# Nanobody edits at the interface with a CBM20 domain-containing protein

The target is a CBM20 domain-containing protein from Verrucomicrobiota.

Target sequence: MKKTTTKITKAASSSSRPAAARPARKAPAKKPAARTTSTKINATIDVGFGNTLYIRGEGPGLSWDRGLAMDCTADDQWTITISDAATPIVFKFLLNDTTWCAGNDYTVEPGGSTTVTPIF

Starting nanobody (VHH), numbered sequentially rather than by an antibody scheme: QVQLQESGGGLVQAGGSLRLSCAASGSTSSISQMGWYRQAPGKEREFVAGIMGRSKKYYADSVKGRFTISRDNDTVYLQMNSLKPEDTAVYYCAAIVIDIRLGRLQIFYWGQGTQVTVSS

This is the structural model for those sequences.
Amino acid sequence: MKKTTTKITKAASSSSRPAAARPARKAPAKKPAARTTSTKINATIDVGFGNTLYIRGEGPGLSWDRGLAMDCTADDQWTITISDAATPIVFKFLLNDTTWCAGNDYTVEPGGSTTVTPIF
Amino acid sequence: QVQLQESGGGLVQAGGSLRLSCAASGSTSSISQMGWYRQAPGKEREFVAGIMGRSKKYYADSVKGRFTISRDNDTVYLQMNSLKPEDTAVYYCAAIVIDIRLGRLQIFYWGQGTQVTVSS
Repeated sequence: MKKTTTKITKAASSSSRPAAARPARKAPAKKPAARTTSTKINATIDVGFGNTLYIRGEGPGLSWDRGLAMDCTADDQWTITISDAATPIVFKFLLNDTTWCAGNDYTVEPGGSTTVTPIF
Repeated sequence: QVQLQESGGGLVQAGGSLRLSCAASGSTSSISQMGWYRQAPGKEREFVAGIMGRSKKYYADSVKGRFTISRDNDTVYLQMNSLKPEDTAVYYCAAIVIDIRLGRLQIFYWGQGTQVTVSS
């Protein structure tokens, strides 16, 4: 067996017309630049080889229905950066997007950084 | 896409040693875990050894103390000492990638395998 891949492919079948819509060429209005907030969420946990830590929650790009795989940056360190949060991020961790960690949801303020040790 | 190429297999007498290598190519910066599995005829593929991140090493109980895994950039090595006939199998390299374009999904890539035969 040479290659094993698990993928999720989104099928989008929209569009009644090409996007040659009216070029509304208005350059974006020069509003004060929105503050770009970078919020970092770290977890310290050894989940074993072949497993990946996922995050679900409330925040930009997050949902409670499907997790995002976190990046493994060191032996037992997992991280993800959430851009543009405007309210506290509420989150929880899963192994392989199937098994929830124990305990209550975690929170982090926009622009903040948090490191936690989830229990499974 | 990641491609894996194993080398180093062969025929060896019991008690002998072999060193397997697996070179990854393609989009390798997103590889979070690399390791080795093996499959003997008529048996299921089983975990042998793995590296998570840059340094956390895992071994199956049946090989602890005899096998050593190491990683240098995108190449992973398996030093196999004190080989036994029970170690006879096809050895597969595996790489685990988090693919952010597919919604941060975990993907397994596999090499073609290299035969290790340990004669008594």

All structures and outcomes here are model predictions, and none has been tested in the laboratory.

## Around target Asp46 and Phe49

Design 1 adds G35R/Y58G to the starting nanobody, the initial template, and computed binding goes down. In the template, binder Tyr58 in CDR2 hydrogen-bonds to target Asp46 and packs against Asp46, Gly48 and Phe49, while binder Gly35 in CDR1 just grazes Phe49. The variant cannot be placed reliably on the target. Losing the ring or crowding Phe49 with arginine could each be responsible.

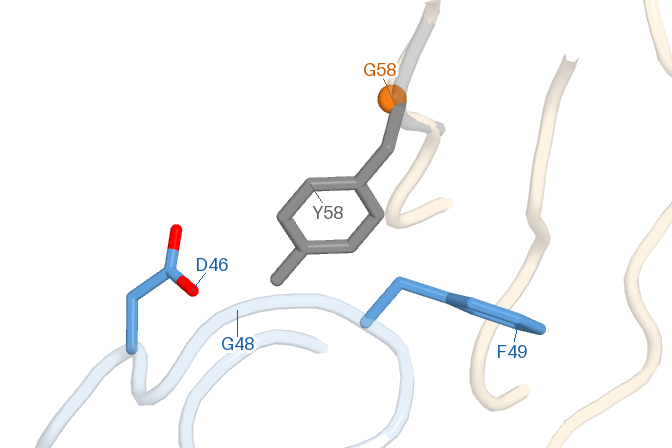
Y58G, laid onto the template's pose, with the old side chain in gray, the new residue in orange and target Asp46, Gly48 and Phe49 in blue. Each close-up shows one of several predicted models, with close polar atoms joined by dashes; the discussion ignores those that don't recur across predictions.

Design 2, Y58H/I98T, is expected to hurt and yields no dependable pose. Histidine keeps a ring at binder position 58 but may not reach target Asp46 as tyrosine does. Threonine offers less nonpolar surface where binder Ile98, in CDR3, rests on target Ala69.

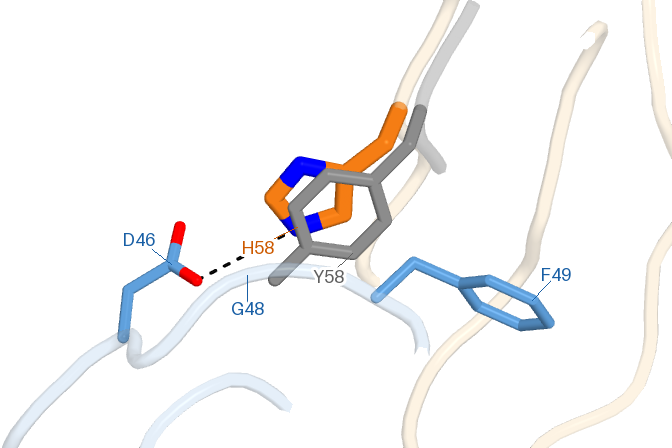
Y58H beside target Asp46, Gly48 and Phe49.

## The CDR3 and CDR2 contact surfaces

With I98Y/L105E, design 3 leaves computed binding about unchanged. Binder Tyr98 still packs on target Ala69 and adds packing and a hydrogen bond with Asp71. However, binder Arg104 loses its salt bridge to Asp71 and its hydrogen bonds to Ala69, so the gains and losses may cancel. Binder Glu105, like the leucine before it, only brushes target Tyr54. The template stays the same.

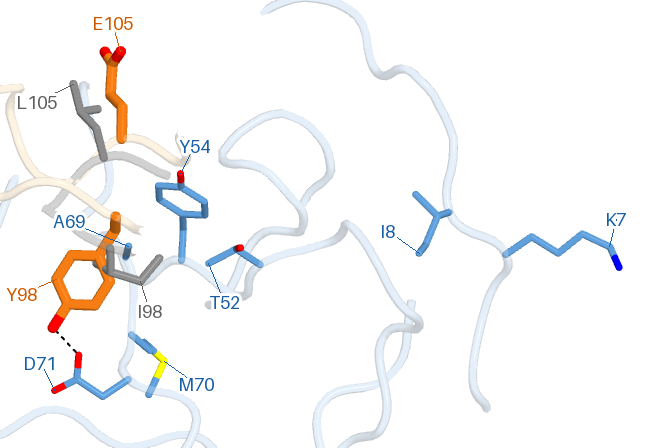
I98Y/L105E with target residues including Tyr54, Ala69 and Asp71.

Computed binding goes down in design 4, R104D/Q106P, and the model finds no convincing complex. Besides its bonds to target Ala69 and Asp71, binder Arg104 packs on Leu68, Ala69 and Ile80. Binder Gln106 hydrogen-bonds to target Gly50, Thr52 and Tyr54. Aspartate could repel Asp71, while proline lacks hydrogen-bond donors and constrains the loop.

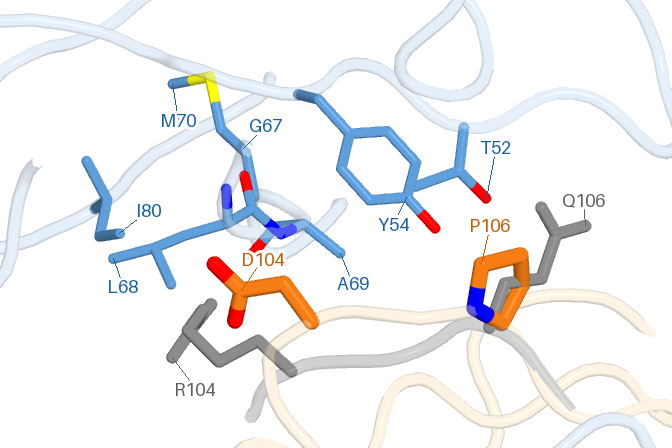
R104D/Q106P on the template's pose, near target Thr52, Tyr54, Leu68, Ala69 and Ile80.

Design 5 combines Y58R/I98Y/R104I, which is expected to hurt. Its placement is uncertain. The edits remove both the binder's ring against target Phe49 and its salt bridge to Asp71. Tyr98 was tolerated in design 3, so the other two edits are the likelier causes.

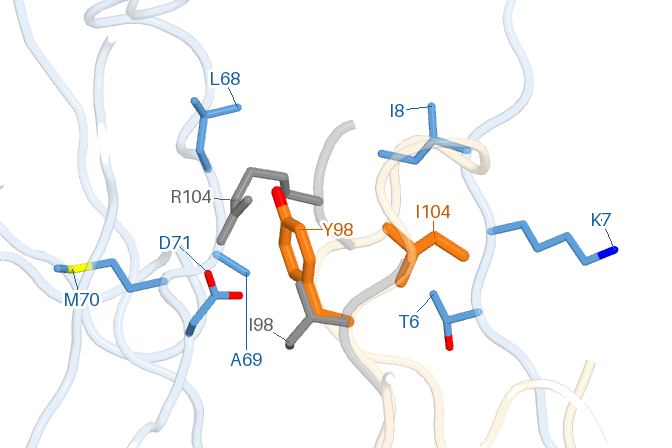
R104I and I98Y on the template's pose, with target residues including Leu68, Ala69 and Asp71.

M52Y alone, in design 6, sends computed binding down and leaves the pose unresolved. Binder Met52 in CDR2 lies against target Gly48, Cys72 and Trp78. A flexible methionine can adapt to this mostly nonpolar patch, whereas a broad, rigid ring probably cannot.

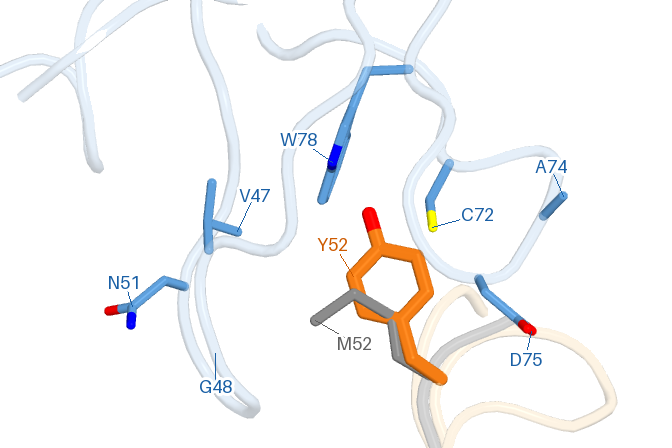
M52Y on the template's pose, among target residues including Gly48, Cys72 and Trp78.

R104Q/Q106L/F108D is expected to hurt in design 7, which has no well-defined pose. The binder gives up the charge that pairs with target Asp71, the polar side chain that reaches Thr52, and the ring of Phe108 that covers Gly50. The effects of these three CDR3 edits cannot be separated.

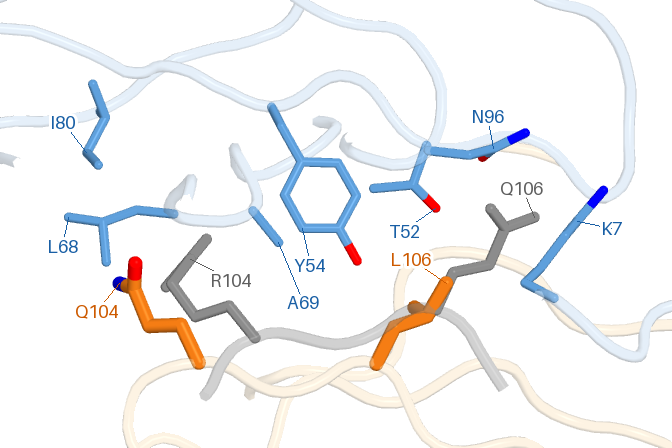
R104Q and Q106L with target residues including Thr52, Tyr54, Ala69 and Ile80.

Design 8 carries S30R/R104N, and computed binding goes up sharply. Binder Asn104 keeps the packing on target Leu68 and Ala69 and makes a backbone hydrogen bond to Tyr54, though arginine's bonds to Ala69 and Asp71 are gone. Binder Ile98 gains packing on target Thr52. Neither serine nor arginine at binder position 30, in CDR1, holds a steady contact. CDR3 may settle better with asparagine, but the contacts do not explain so large a gain or assign it to one edit. This design becomes the template.

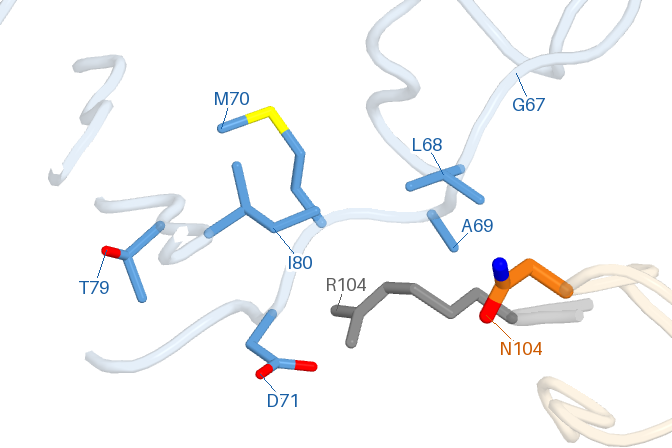
R104N beside target residues including Leu68, Ala69, Asp71 and Ile80.

## The Phe49 patch and the Asp75 loop

Design 9, G35K/Y58F/F108Y, is expected to hurt badly, and no reliable complex emerges. Phenylalanine preserves the ring at binder position 58 but lacks the hydroxyl that bonds to target Asp46. Lysine puts a long, charged chain next to target Phe49, and Tyr108 adds a hydroxyl to the binder's ring over Gly50. As in design 1, positions 35 and 58 change together, so either could be at fault.

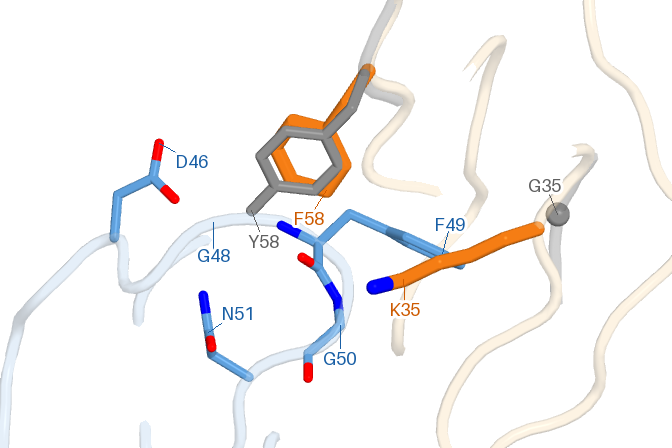
Y58F and G35K on the template's pose, with target Asp46 and Gly48 through Asn51.

In design 10, S55H makes computed binding go down. Binder Ser55 in CDR2 hydrogen-bonds to target Asp75, whereas histidine only skims Ala74 and Asp75. Binder Asn104 also loses its packing on target Leu68. A short hydroxyl side chain appears better placed than a ring to meet this carboxylate.

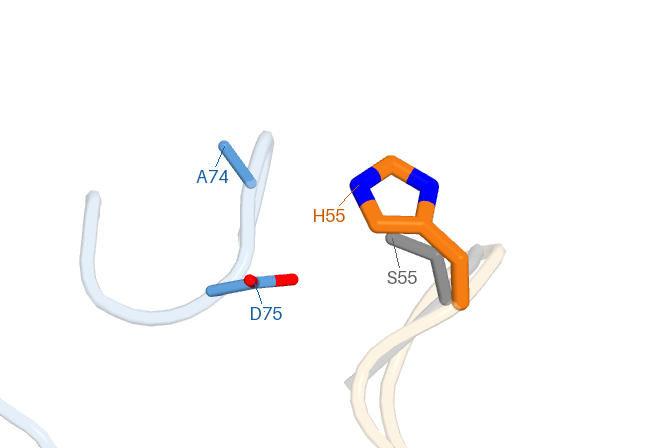
S55H near target Ala74 and Asp75, with the template laid onto the new pose.

## CDR3 and CDR1 around target Gly50 and Ala69

Design 11 makes the single edit N104K, and computed binding goes down steeply. The binder's asparagine packs on target Leu68 and Ala69 and bonds through its backbone to Tyr54; with lysine, the model cannot settle on a pose. A long, positively charged chain may suit this largely nonpolar site poorly, which would also fit the gain when arginine was replaced in design 8.

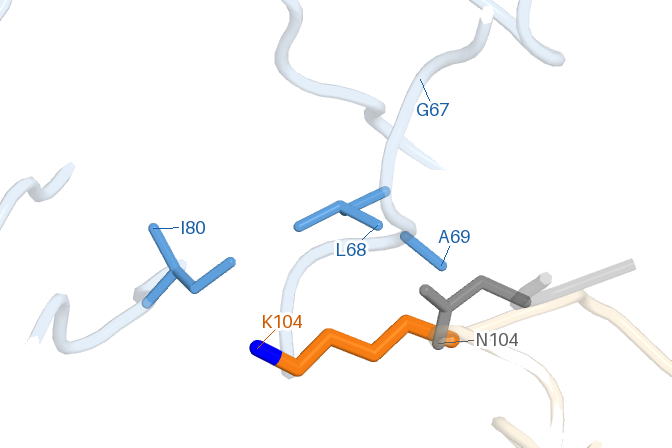
N104K with target Gly67, Leu68, Ala69 and Ile80.

I107Y/F108M, in design 12, is expected to help. Neither new CDR3 residue holds a steady target contact, and the packing of binder Phe108 on target Gly50 disappears. The pose shifts: binder Arg30 now forms a salt bridge with target Asp71 and a hydrogen bond to the Cys72 backbone, and binder Met52 gains packing on Gly48. In exchange, the binder loses the contacts of Ile96 with target Phe49, Ile98 with Thr52, and Asn104 with Tyr54. The benefit seems indirect, arising from how the nanobody sits. Both edits enter the template.

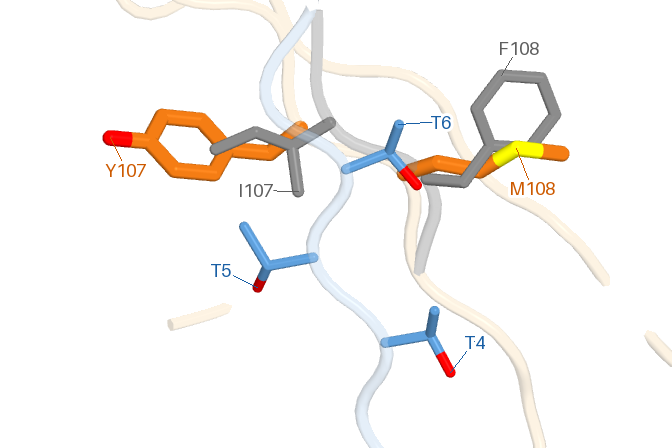
F108M/I107Y with target Thr4, Thr5 and Thr6, the template laid onto the new pose.

Computed binding goes down heavily with Q33V in design 13, which has no trustworthy pose. Binder Gln33 in CDR1 packs on target Phe49 and hydrogen-bonds to the backbone of Gly50 and Asn51. Valine is shorter and has no polar group, so it probably leaves that backbone without a partner.

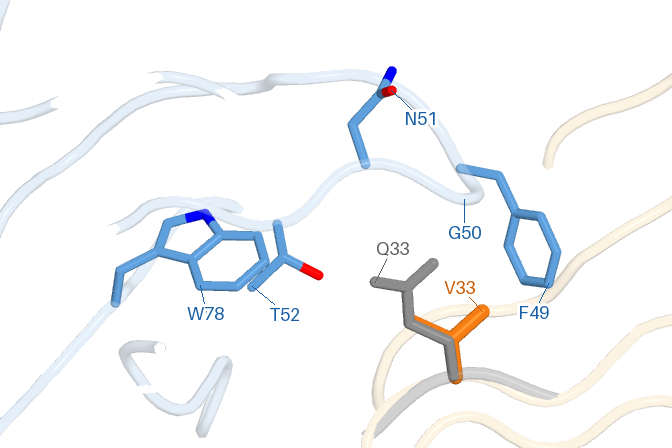
Q33V on the template's pose, beside target Phe49 through Thr52 and Trp78.

Design 14 introduces Q106E, and computed binding goes up. Binder Glu106 hydrogen-bonds to target Thr52 and Tyr54 and packs on Thr52, just as glutamine does in the template, while binder Arg30 loses its salt bridge to target Asp71. The contacts alone therefore do not account for the gain. One possibility is that a carboxylate accepts stronger hydrogen bonds from the two target hydroxyls. The edit is carried forward.

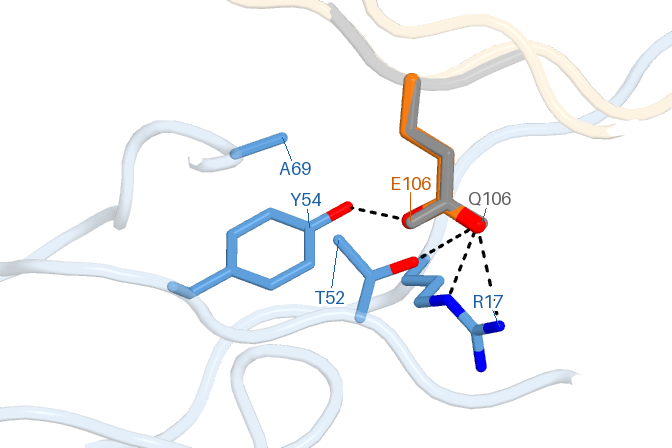
Q106E with target Arg17, Thr52, Tyr54 and Ala69, the template laid onto the new pose.

Design 15, N104Y/Y107L/M108S, is expected to help. In the template, binder Asn104 now hydrogen-bonds to the backbone of target Ala69 and packs on Ile80. Tyrosine keeps the backbone-to-backbone bond, packs on both residues and reaches the backbone of target Thr81 with a new hydrogen bond. Binder Leu107 makes no steady contact, and Ser108 only grazes target Lys7. The pose shifts, and binder Arg30 regains its salt bridge to target Asp71. A ring with a polar tip plausibly suits position 104, although no design isolates this edit. All three edits pass into the template.

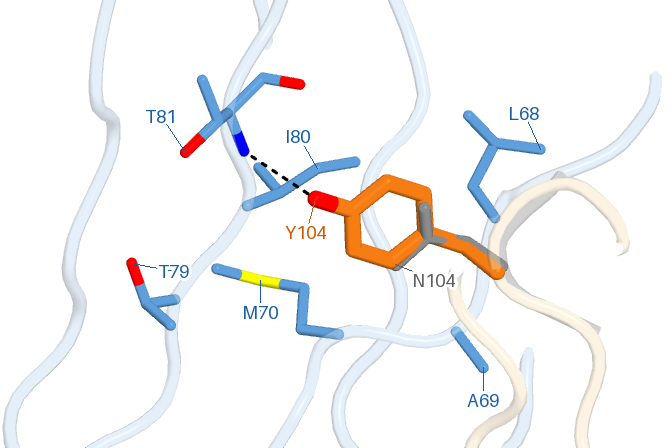
N104Y with target Leu68 through Met70 and Thr79 through Thr81.

Q33Y, in design 16, is expected to hurt severely, and the nanobody's placement becomes uncertain. Tyrosine can form hydrogen bonds, but its rigid ring is unlikely to reproduce those of binder Gln33 to the backbone of target Gly50 and Asn51. Together with design 13, this suggests that the site needs both the shape and the amide of glutamine.

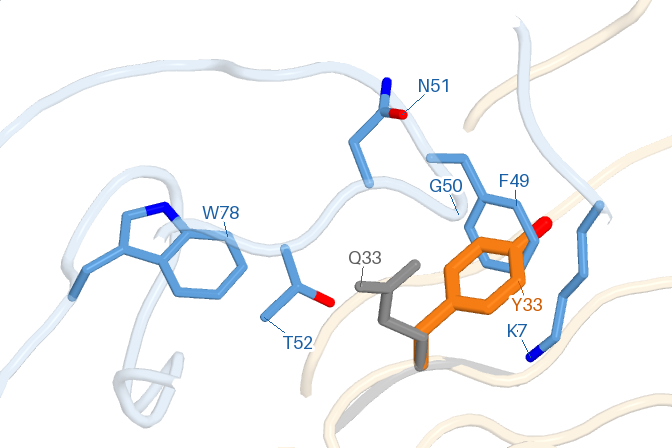
Q33Y on the template's pose, with target residues including Phe49, Gly50, Asn51 and Trp78.

## The target's Asp71–Asp76 segment and Thr52

For design 17, R30W/A95W/Y109Q, computed binding goes down by a wide margin, with no credible pose. Tryptophan cannot replace the salt bridge from binder Arg30 to target Asp71, and arginine's hydrogen bond to Cys72 and packing on Thr73 are also at stake. Binder Ala95 and Tyr109, at the ends of CDR3, have no steady target contacts, but changing them may disturb the loop's support.

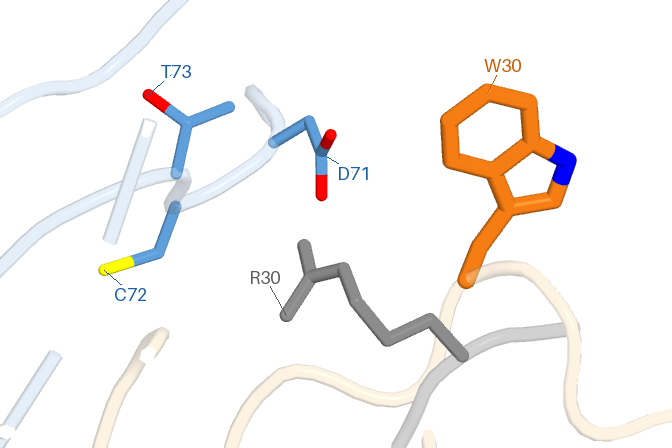
R30W beside target Asp71, Cys72 and Thr73.

Design 18 pairs R30L/R54S and is expected to hurt. Binder Leu30 keeps none of arginine's contacts with target Asp71, Cys72 and Thr73. In the binder's CDR2, Ser54 retains the backbone hydrogen bond to target Asp75 and adds another bond to it, but loses Arg54's packing on Ala74. The extra bond apparently does not make up for removing two positive charges beside an acidic stretch.

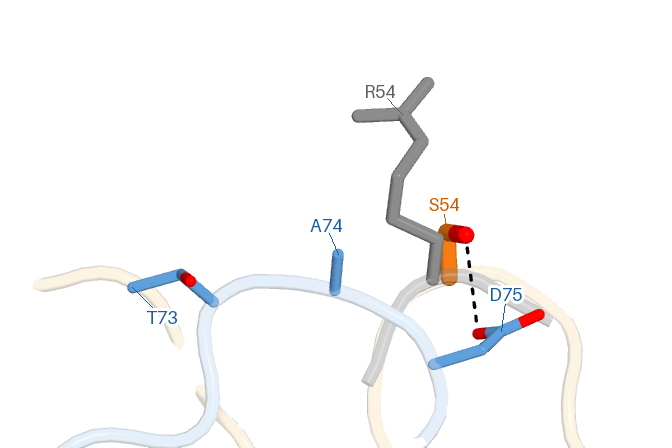
R54S with target Thr73, Ala74 and Asp75.

With G53S/E106R, computed binding goes down in design 19. Binder Arg106 still bonds to and packs on target Thr52 and gains a hydrogen bond to the Gly50 backbone, but it loses glutamate's bond to Tyr54. Binder Ser53, like glycine, only lightly touches the target between Cys72 and Asp75. Nearby, binder Met52 trades packing on target Gly48 for Asp75, and binder Lys56 loses a salt bridge to target Asp76. Either the charge reversal or a disturbed CDR2 could explain the decline.

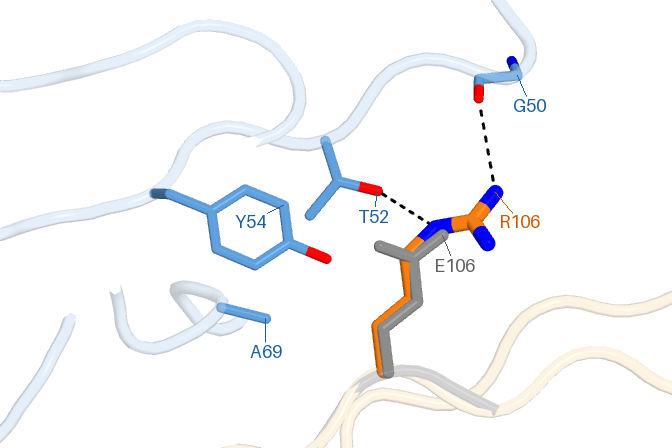
E106R with target Gly50, Thr52, Tyr54 and Ala69.

## The interface as a whole

Design 15 is the best overall, with a confidently modelled interface and computed binding far above that of the starting nanobody. It differs from the start by S30R/R104Y/Q106E/I107L/F108S.

Its sequence is: QVQLQESGGGLVQAGGSLRLSCAASGSTSRISQMGWYRQAPGKEREFVAGIMGRSKKYYADSVKGRFTISRDNDTVYLQMNSLKPEDTAVYYCAAIVIDIRLGYLELSYWGQGTQVTVSS

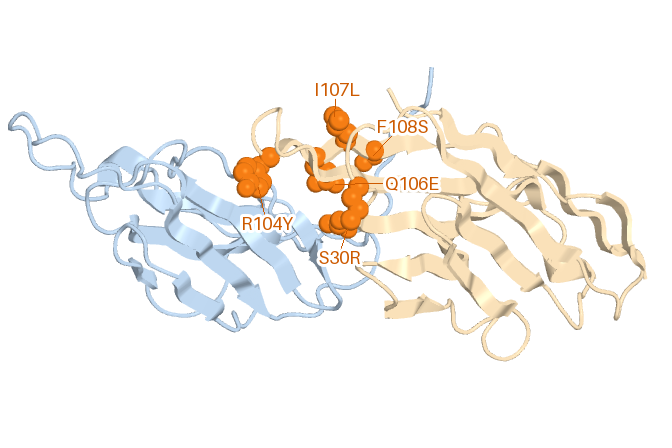
The complex of design 15, with the target in pale blue, the binder in pale orange and the side chains that differ from the start as orange spheres.

The predictions favor a binder that surrounds target Phe49 with Gln33, Met52, Tyr58 and the framework rings Tyr37 and Phe47. Gln33 supplies an amide for the backbone of target Gly50 and Asn51, and Met52 a flexible nonpolar chain against Cys72 and Trp78. Tyr58 supplies a ring and a hydroxyl for target Asp46, though it was only ever changed alongside other residues.

The target's acidic residues are best met by positive charges and small hydrogen-bond donors: binder Arg30 at Asp71, Lys56 at Asp46 and Asp76, and Ser55 and the Arg54 backbone at Asp75. In CDR3, the predictions favor glutamate at 106 for target Thr52 and Tyr54, and an uncharged residue at 104, asparagine or tyrosine, near target Ala69 and Ile80. Binder Ile96 and Ile98 add packing on target Gly50 and on Ala69 through Asp71, respectively. Binder positions 107 and 108 tolerate varied side chains and seem to act through the pose.

The clearest things to avoid are valine or tyrosine at binder position 33, tyrosine at 52, histidine at 55 and lysine at 104. Evidence from combined edits also argues against long, charged side chains at 35, arginine at 106, and replacing Tyr58 or Arg30.